# Designing a minibinder against FlbT 2

The target is probable flagellum biosynthesis repressor protein FlbT 2 from Bradyrhizobium diazoefficiens.

Target sequence: MKISLRAGERIYINGAVLRVDRKVSVELVNDVMFLLEGQIMQASDATTAMRQLYFIVQLMLMNPTDVRDASALYGQHHAALVAVCESREMLDGLVAIDELVGATRYFEALKRIRALFPVEQAILAGVATDIPFEAA

Starting binder sequence: NEEEEEGLLSKLKRFYVATYERIKEHLREKEEELEEADEEDKEELEEEVAYARREVEFYKKIYDIVMAQ

Predicted starting complex, target first:
């Protein structure tokens, strides 16, 4: 996978922080945990249940030495979401997220969590997110 | 104190408390706006209050489960 970084942009790779002094293209030859600076959620932005799930998984990616405590909270938060959500789209997404987290694929989990933010907003807006019951 | 240094889990749980208090306060603010609203604004403000109520209700379910553990 190739990643383009702008001058001064930071990347978090497996607990390390790198900053580039000019525009570069970096090839990740194997699967590694990374997060671009623009993908980092600040604590002040973790204002909803799904954003908080993002923040917890982000902690697991960025803080491998504290992963045990963050993983415990992830499990509690994820289970709570599964218990209270009735949206099929949300529940299917939560299952996929848990598979990715269990495989330590935190970056991919963060992308899936972000894709569910509109689904959470639809639930809060009172729009029914139908469980597909047309021919399946 | 005698509380030990807070573990990461305890620090993160205070985050849930702060979030819950913040969204409850937001709901109260919206309810006050609705109470003082002119008739032509009421329908839109009722939708905003309903949204804020669903936010509080939904988050409370998460909060209760996480904080009970």
């Amino acid at each position: 996978m190739k990643i383009s970084l702008r001058a001064g942009e930071r990347i978090y790779i497996n607990g390390a922080v790198l900053r580039v002094d000019r525009k570069v293209s970096v090839e990740l030859v194997n699967d590694v945990m990374f997060l671009l600076e623009g993908q980092i959620m600040q604590a002040s932005d973790a204002t909803t249940a799904m954003r908080q799930l993002y923040f917890i998984v982000q902690l697991m990616l960025m803080n491998p030495t504290d992963v045990r405590d963050a993983s415990a909270l992830y499990g509690q938060h994820h289970a709570a979401l599964v218990a209270v959500c009735e949206s099929r789209e949300m529940l299917d997404g939560l299952v996929a997220i848990d598979e990715l987290v269990g495989a330590t694929r935190y970056f991919e989990a963060l992308k899936r969590i972000r894709a569910l933010f509109p689904v959470e907003q639809a639930i809060l807006a009172g729009v029914a997110t139908d469980i597909p019951f047309e021919a399946a | 104190n005698e509380e030990e240094e807070e573990g990461l889990l305890s620090k993160l749980k205070r985050f849930y408390v702060a979030t819950y208090e913040r969204i409850k306060e937001h709901l109260r603010e919206k309810e006050e706006e609705l109470e003082e609203a002119d008739e032509e604004d009421k329908e839109e403000l009722e939708e905003e209050v309903a949204y804020a109520r669903r936010e509080v209700e939904f988050y409370k379910k998460i909060y209760d489960i996480v904080m009970a553990q």

Every structure and binding outcome described here is a computed prediction, not a measurement.

## 1. Phe15 to Leu, Thr19 to Gly

Problem: Is a binder with Phe15 to Leu and Thr19 to Gly better than the starting baseline, worse, or the same?

Solution: Far worse, by prediction. In the baseline's first helix, Phe15 rests against target Ala43, Ala46 and Gln52, and Thr19 hydrogen-bonds to that glutamine. The mutant cannot be placed reliably on the target. Glycine removes the hydroxyl and may loosen the helix, though either mutation could contribute.

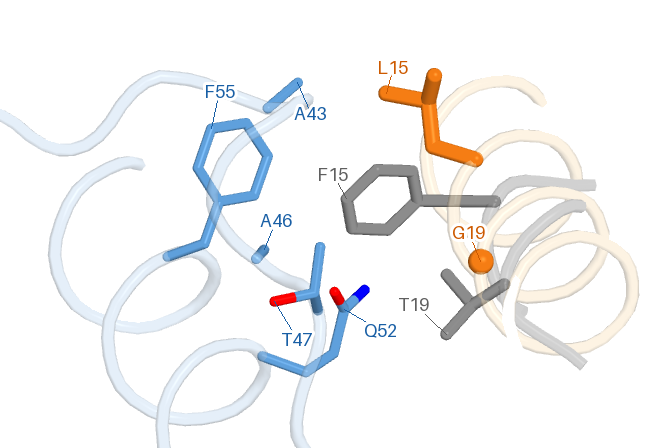
Phe15 to Leu and Thr19 to Gly, with old side chains gray, new ones orange, and target residues, including Ala43, Ala46 and Gln52, blue. Dashes in these pictures mark polar contacts in a single prediction; the text counts only contacts that most of the models share.

## 2. Leu9 to Lys, Phe58 to Met

Problem: A colleague thinks Leu9 to Lys with Phe58 to Met weakens binding. Do the predictions agree?

Solution: Yes, by a wide margin. Binder Leu9 normally touches target Leu73, while Phe58, on the second helix, covers target Val84, Cys85 and Leu124. No dependable complex emerges. Flexible methionine may fill that nonpolar patch less well than a ring, but its effect is not isolated.

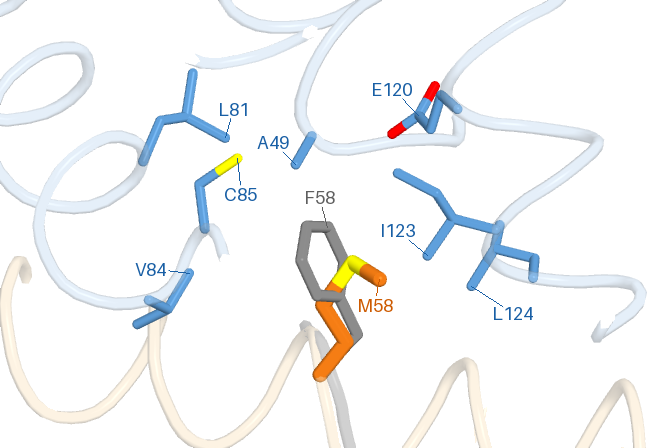
Phe58 to Met near target Val84, Cys85 and Leu124.

## 3. Leu8 to Tyr, Lys13 to Tyr

Problem: Do Leu8 to Tyr and Lys13 to Tyr make a better or a worse binder?

Solution: A better predicted binder, and the new baseline. Binder position 8 shifts from target Asp66 to Asp69. Where Lys13 only grazes target Gln76, Tyr13 hydrogen-bonds to it and lies against target Leu73. A ring tipped with a hydroxyl plausibly suits these adjacent nonpolar and polar residues.

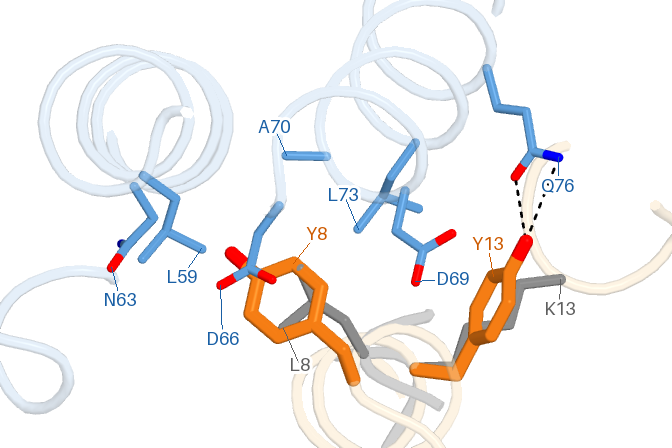
Leu8 to Tyr and Lys13 to Tyr near target Asp66, Asp69, Leu73 and Gln76.

## 4. Tyr8 to Leu, Phe15 to Leu, Thr19 to Ser, Ile62 to Val

Problem: Would Tyr8 to Leu, Phe15 to Leu, Thr19 to Ser and Ile62 to Val leave binding unaffected?

Solution: Yes, predicted binding is essentially unaffected, and the baseline stays. Leu8 touches target Asp66 as well as Asp69, while Leu15 only brushes the surface. Val62 meets target His77 instead of Ala80, Leu81 and Val84. Ser19 keeps the hydrogen bond to target Gln52, hinting that glycine is the larger liability in mutant 1.

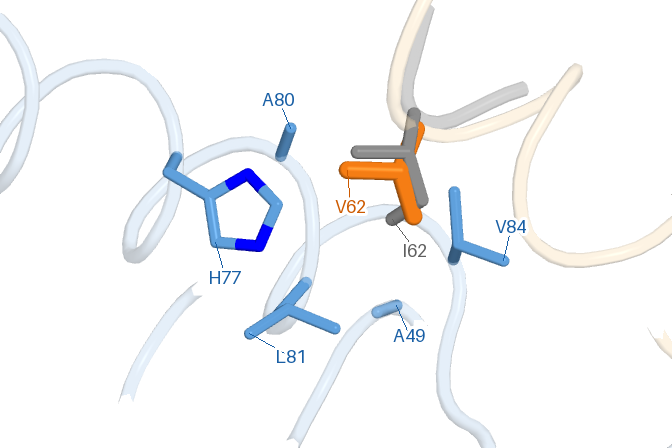
Ile62 to Val near target His77, Ala80, Leu81 and Val84.

## 5. Thr19 to Val, Tyr59 to Phe

Problem: What happens to binding with Thr19 to Val and Tyr59 to Phe?

Solution: Predicted binding decreases sharply. Both original side chains hydrogen-bond to target Gln52, and both replacements keep a similar shape without the hydroxyl. Leaving that glutamine without partners is a likely cost, although there is no trustworthy model of the complex to show it.

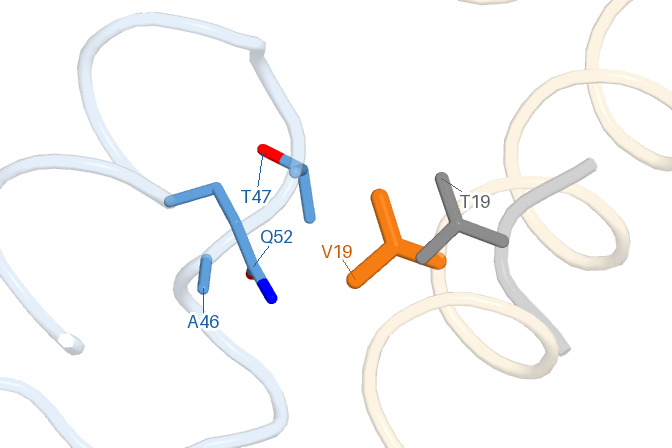
Thr19 to Val near target Ala46, Thr47 and Gln52.

## 6. Ile23 to His, Tyr51 to Phe

Problem: Is the mutant with Ile23 to His and Tyr51 to Phe better, worse, or the same?

Solution: Much worse in the prediction, with its position on the target unresolved. Baseline Tyr51 hydrogen-bonds to target Gln121 and leans on target Leu124 and Ala125; phenylalanine cannot make that bond. Binder Ile23 has no consistent target contact, so any harm from histidine might act through the binder's own fold.

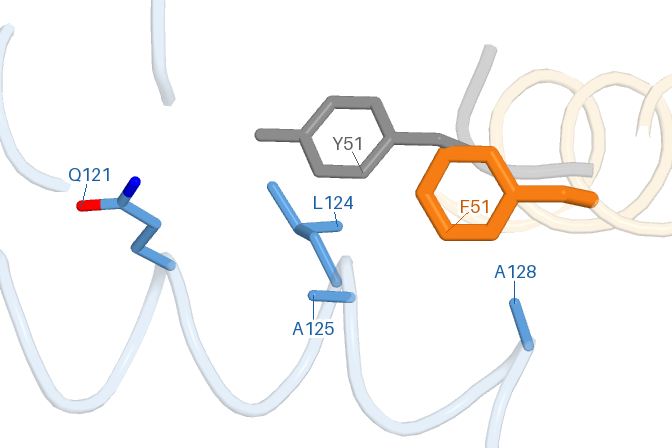
Tyr51 to Phe near target Gln121, Leu124 and Ala125.

## 7. Tyr13 to Lys, Tyr51 to Phe, Tyr59 to Phe, Ile62 to Val

Problem: Is it true that Tyr13 to Lys, Tyr51 to Phe, Tyr59 to Phe and Ile62 to Val give poorer binding?

Solution: Yes, computed binding is poorer. Lys13 keeps the bond to target Gln76 but leaves target Leu73, and Val62 sits against target His77 and Ala80. The phenylalanines stay in contact but lose the hydrogen bonds to target Gln121 and Gln52. Binder Thr19 also releases Gln52, so an unsatisfied glutamine may again be costly.

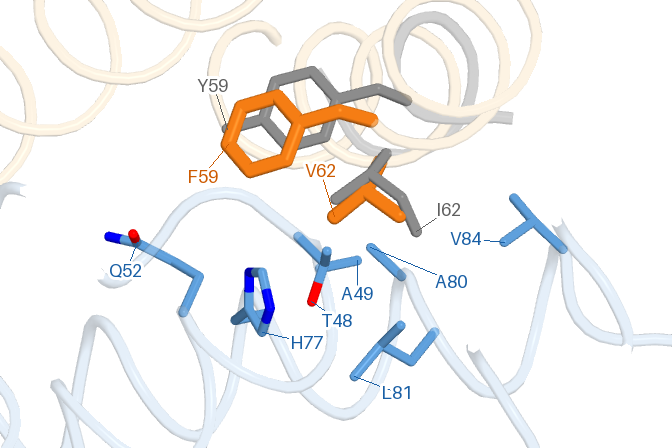
Ile62 to Val and Tyr59 to Phe near target Ala49, Gln52, His77 and Ala80.

## 8. Gly7 to Ser, Ile23 to His

Problem: Do Gly7 to Ser and Ile23 to His turn this into a better or a worse binder?

Solution: A far worse one, as modelled, with no reliable docked arrangement. Neither the binder's loop residue Gly7 nor its Ile23 steadily touches the target, so contacts do not explain this. His23 is shared with mutant 6, which makes it a suspect.

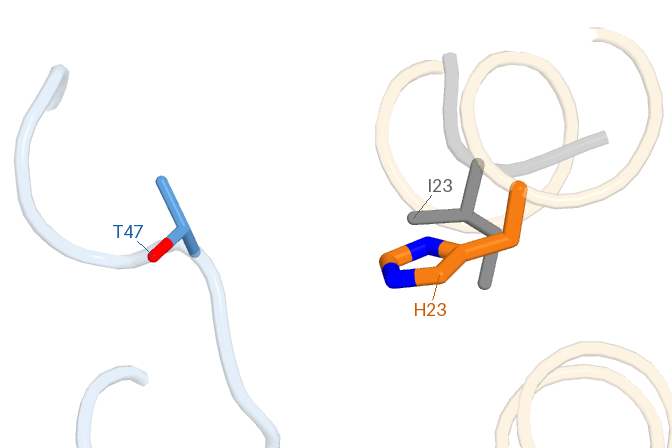
Ile23 to His near target Thr47.

## 9. Leu12 to Phe, Tyr51 to Phe, Ile62 to Val, Ile65 to Lys

Problem: Would Leu12 to Phe, Tyr51 to Phe, Ile62 to Val and Ile65 to Lys leave binding unchanged?

Solution: No, predicted binding rises, and all four enter the baseline. Phe12 retains target Leu73 and reaches target Phe55 and Ile56, a hydrophobic cluster that plausibly suits the larger ring. Val62 moves to target Ala49, while the long Lys65 chain spans target Ala80 and Val84. Phe51 stays on target Leu124 and Ala125, so the lost bond to target Gln121 appears dispensable. No mutation can take sole credit.

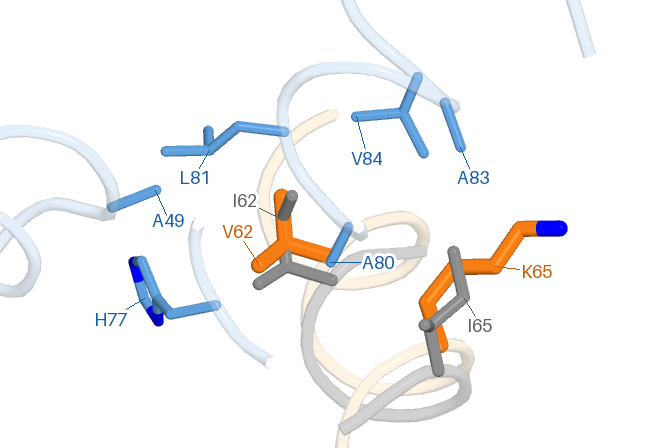
Ile62 to Val and Ile65 to Lys near target Ala49, Ala80 and Val84.

## 10. Leu9 to Glu, Tyr16 to Arg

Problem: How does binding respond to Leu9 to Glu and Tyr16 to Arg?

Solution: Expected binding stays put, and neither mutation is kept. Both positions give up their packing against target Leu73. However, Glu9 hydrogen-bonds to target Gln76, Arg16 preserves the bond to target His77, and binder Tyr8 gains one to target Asp66. These polar contacts may offset the loss.

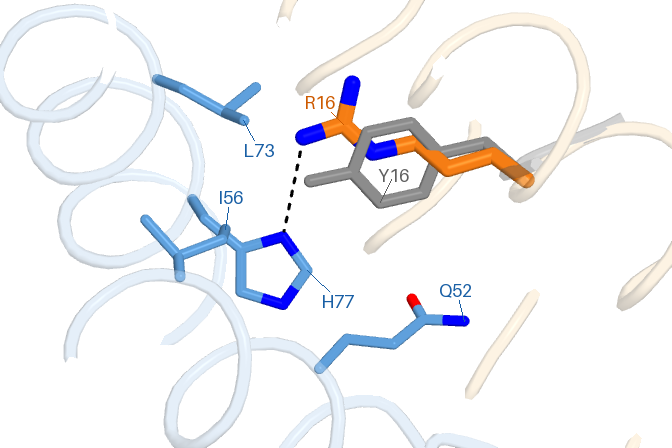
Tyr16 to Arg near target Leu73 and His77.

## 11. Phe51 to His, Arg54 to Tyr

Problem: With Phe51 to His and Arg54 to Tyr, is binding better, worse, or the same?

Solution: Predicted to be far worse, with no convincing complex. Baseline Arg54 hydrogen-bonds to the backbone of target Leu124 and lies along target Gly126, beside the patch under binder Phe51. A rigid tyrosine may not reproduce that reach, and the more polar histidine may cover the patch poorly.

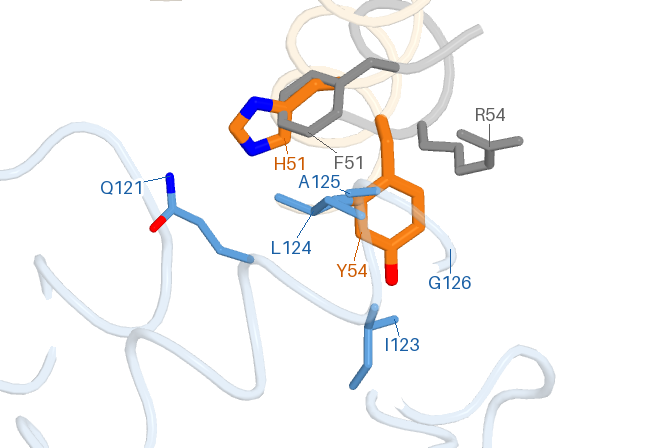
Arg54 to Tyr and Phe51 to His near target Leu124, Ala125 and Gly126.

## 12. Tyr8 to Trp, Phe12 to Val, Phe58 to Lys, Val66 to Leu

Problem: A colleague expects Tyr8 to Trp, Phe12 to Val, Phe58 to Lys and Val66 to Leu to weaken binding. Is that so?

Solution: Yes, predicted binding falls steeply, and the mutant's placement is uncertain. Val12 may be too short for the cluster around target Phe55, and Lys58 would bring charge to target Leu81, Val84 and Cys85. The added bulk at binder positions 8 and 66, the latter only lightly engaged before, cannot be judged separately.

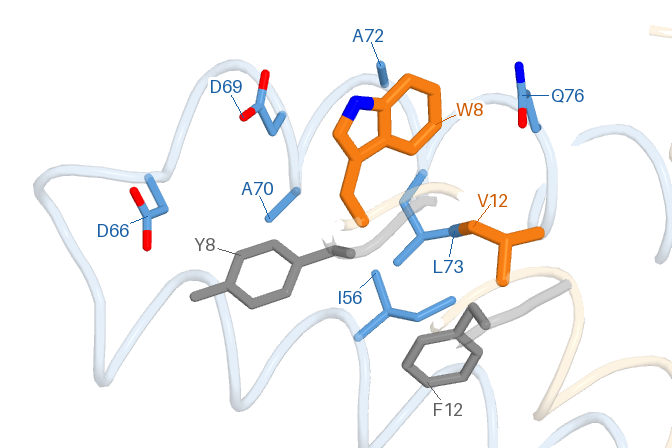
Tyr8 to Trp and Phe12 to Val near target Ile56, Asp69 and Leu73.

## 13. Tyr8 to Val, Arg22 to Gln, Tyr59 to Ser, Lys65 to Phe

Problem: Do Tyr8 to Val, Arg22 to Gln, Tyr59 to Ser and Lys65 to Phe improve or worsen the binder?

Solution: They worsen it greatly, by prediction. Val8 loses steady contact, Gln22 only skims the surface, and Ser59 no longer reaches target Gln52, suggesting that a hydroxyl here needs a long support. Binder Leu9 and Phe12 also leave target Leu73. Phe65 settles on target Ala79, Ala80 and Ala83, and binder Lys11 forms a salt bridge with target Asp66, but these evidently do not compensate.

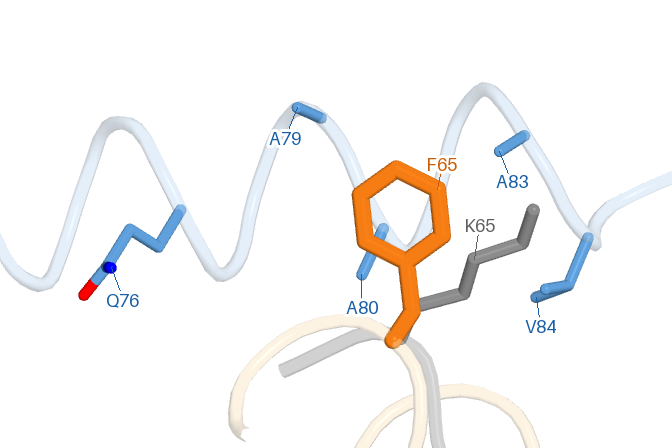
Lys65 to Phe near target Ala79, Ala80 and Ala83.

## 14. Tyr8 to Leu

Problem: Is it true that Tyr8 to Leu alone leaves binding unaffected?

Solution: No, modelled binding rises, giving a new baseline. Leucine gives up a hydrogen bond to target Asn63, keeps target Asp69, and adds target Leu59 and Ala70. Nonpolar packing seems worth more here than that bond. This reversal suggests that Tyr13 drives the gain in mutant 3, although the neighbouring binder position 12 has since changed.

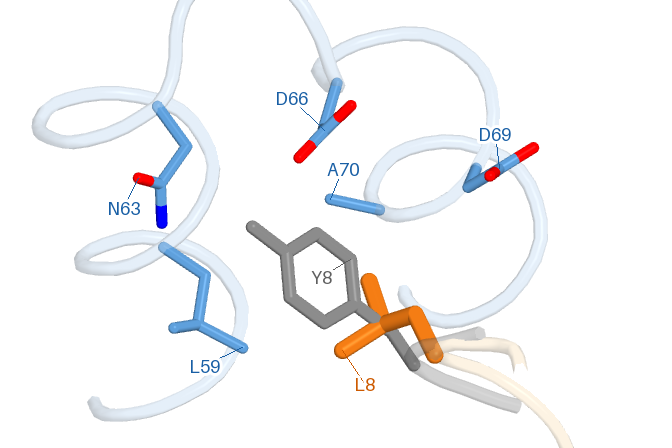
Tyr8 to Leu near target Leu59, Asn63, Asp69 and Ala70.

## 15. Leu9 to Lys, Phe15 to Leu

Problem: What happens to binding on introducing Leu9 to Lys and Phe15 to Leu?

Solution: Predicted binding increases slightly, and both join the baseline. Lys9 scarcely meets target Leu73, and Leu15 keeps target Gln52 but loses target Ala46. The benefit may be indirect, since binder Arg22 now rests on target Thr47 and hydrogen-bonds to its backbone. Tolerance of this pair points toward Gly19 and Met58 as the liabilities in mutants 1 and 2.

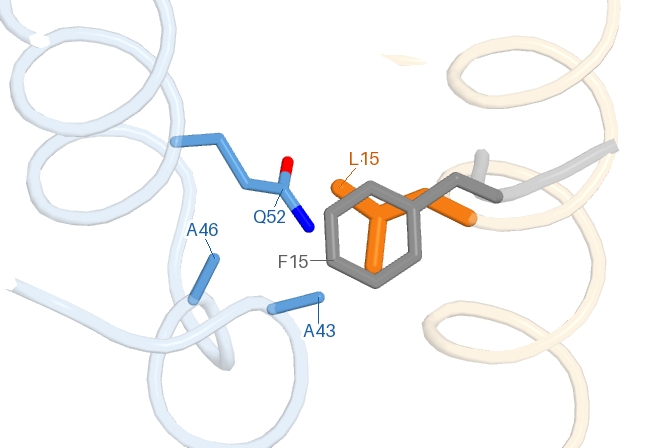
Phe15 to Leu near target Ala43, Ala46 and Gln52.

## 16. Ile23 to His, Tyr59 to Phe

Problem: Is the mutant carrying Ile23 to His and Tyr59 to Phe better, worse, or the same?

Solution: Worse, as computed. His23 hydrogen-bonds to the backbone of target Thr47, but binder Arg22 loses its hold there. Phe59 still touches target Gln52, without the hydrogen bond or the contact with target Ala49. Binder Glu5 also approaches the like-charged target Asp69. Any of these could contribute.

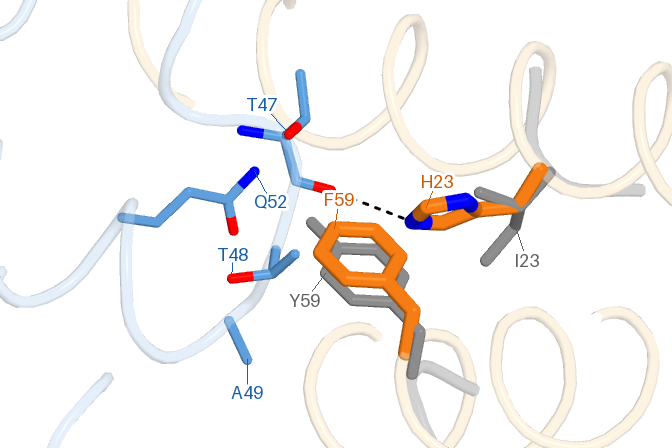
Tyr59 to Phe and Ile23 to His near target Thr47, Ala49 and Gln52.

## 17. Phe12 to Leu

Problem: Does Phe12 to Leu weaken binding, as a colleague suspects?

Solution: Yes, predicted binding drops, so Phe12 stays. Leucine retains target Phe55 and Leu73 but misses target Ile56 and Leu59, and binder Leu8 slips off target Ala70. This isolated mutation supports the inference that the larger ring fills the hydrophobic cluster better.

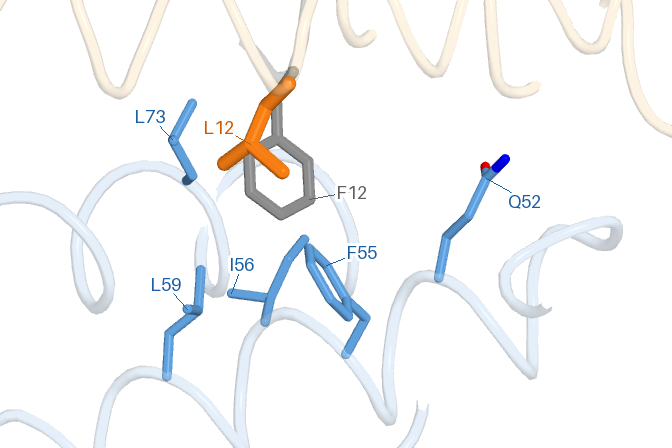
Phe12 to Leu near target Phe55, Ile56, Leu59 and Leu73.

## The final design and what the target wants

The best design is mutant 15, predicted to bind far better than the start, with a confidently modelled interface. It carries Leu9 to Lys, Leu12 to Phe, Lys13 to Tyr, Phe15 to Leu, Tyr51 to Phe, Ile62 to Val and Ile65 to Lys.

Final sequence: NEEEEEGLKSKFYRLYVATYERIKEHLREKEEELEEADEEDKEELEEEVAFARREVEFYKKVYDKVMAQ

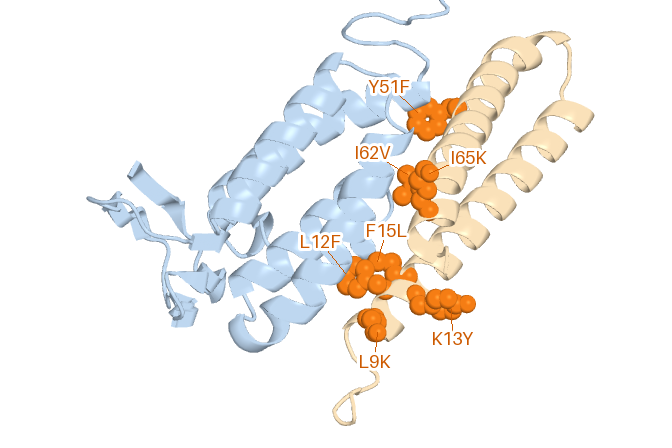
The final complex, with the target pale blue, the binder pale orange, and side chains that differ from the start as orange spheres.

On the binder's first helix, the predictions favor phenylalanine at 12, against target Phe55, Ile56, Leu59 and Leu73, with leucine beside it at 8. Only these preferences rest on single mutations; the others are inferred from combinations.

On the second helix, they favor aromatic rings at 51 and 58 over the nonpolar surface around target Leu124 and Val84, and they accept Val62 and Lys65. Among polar contacts, they favor a small hydroxyl side chain at 19 and tyrosine at 59 for target Gln52, a hydrogen-bonding residue at 16 for target His77, and arginines at 22 and 54 for the target backbone. Binder positions 9 and 15 are more forgiving.

The predictions disfavor designs that strip target Gln52 of its partners, shrink binder Phe12, replace binder Phe58 or Arg54, or put histidine at binder position 23.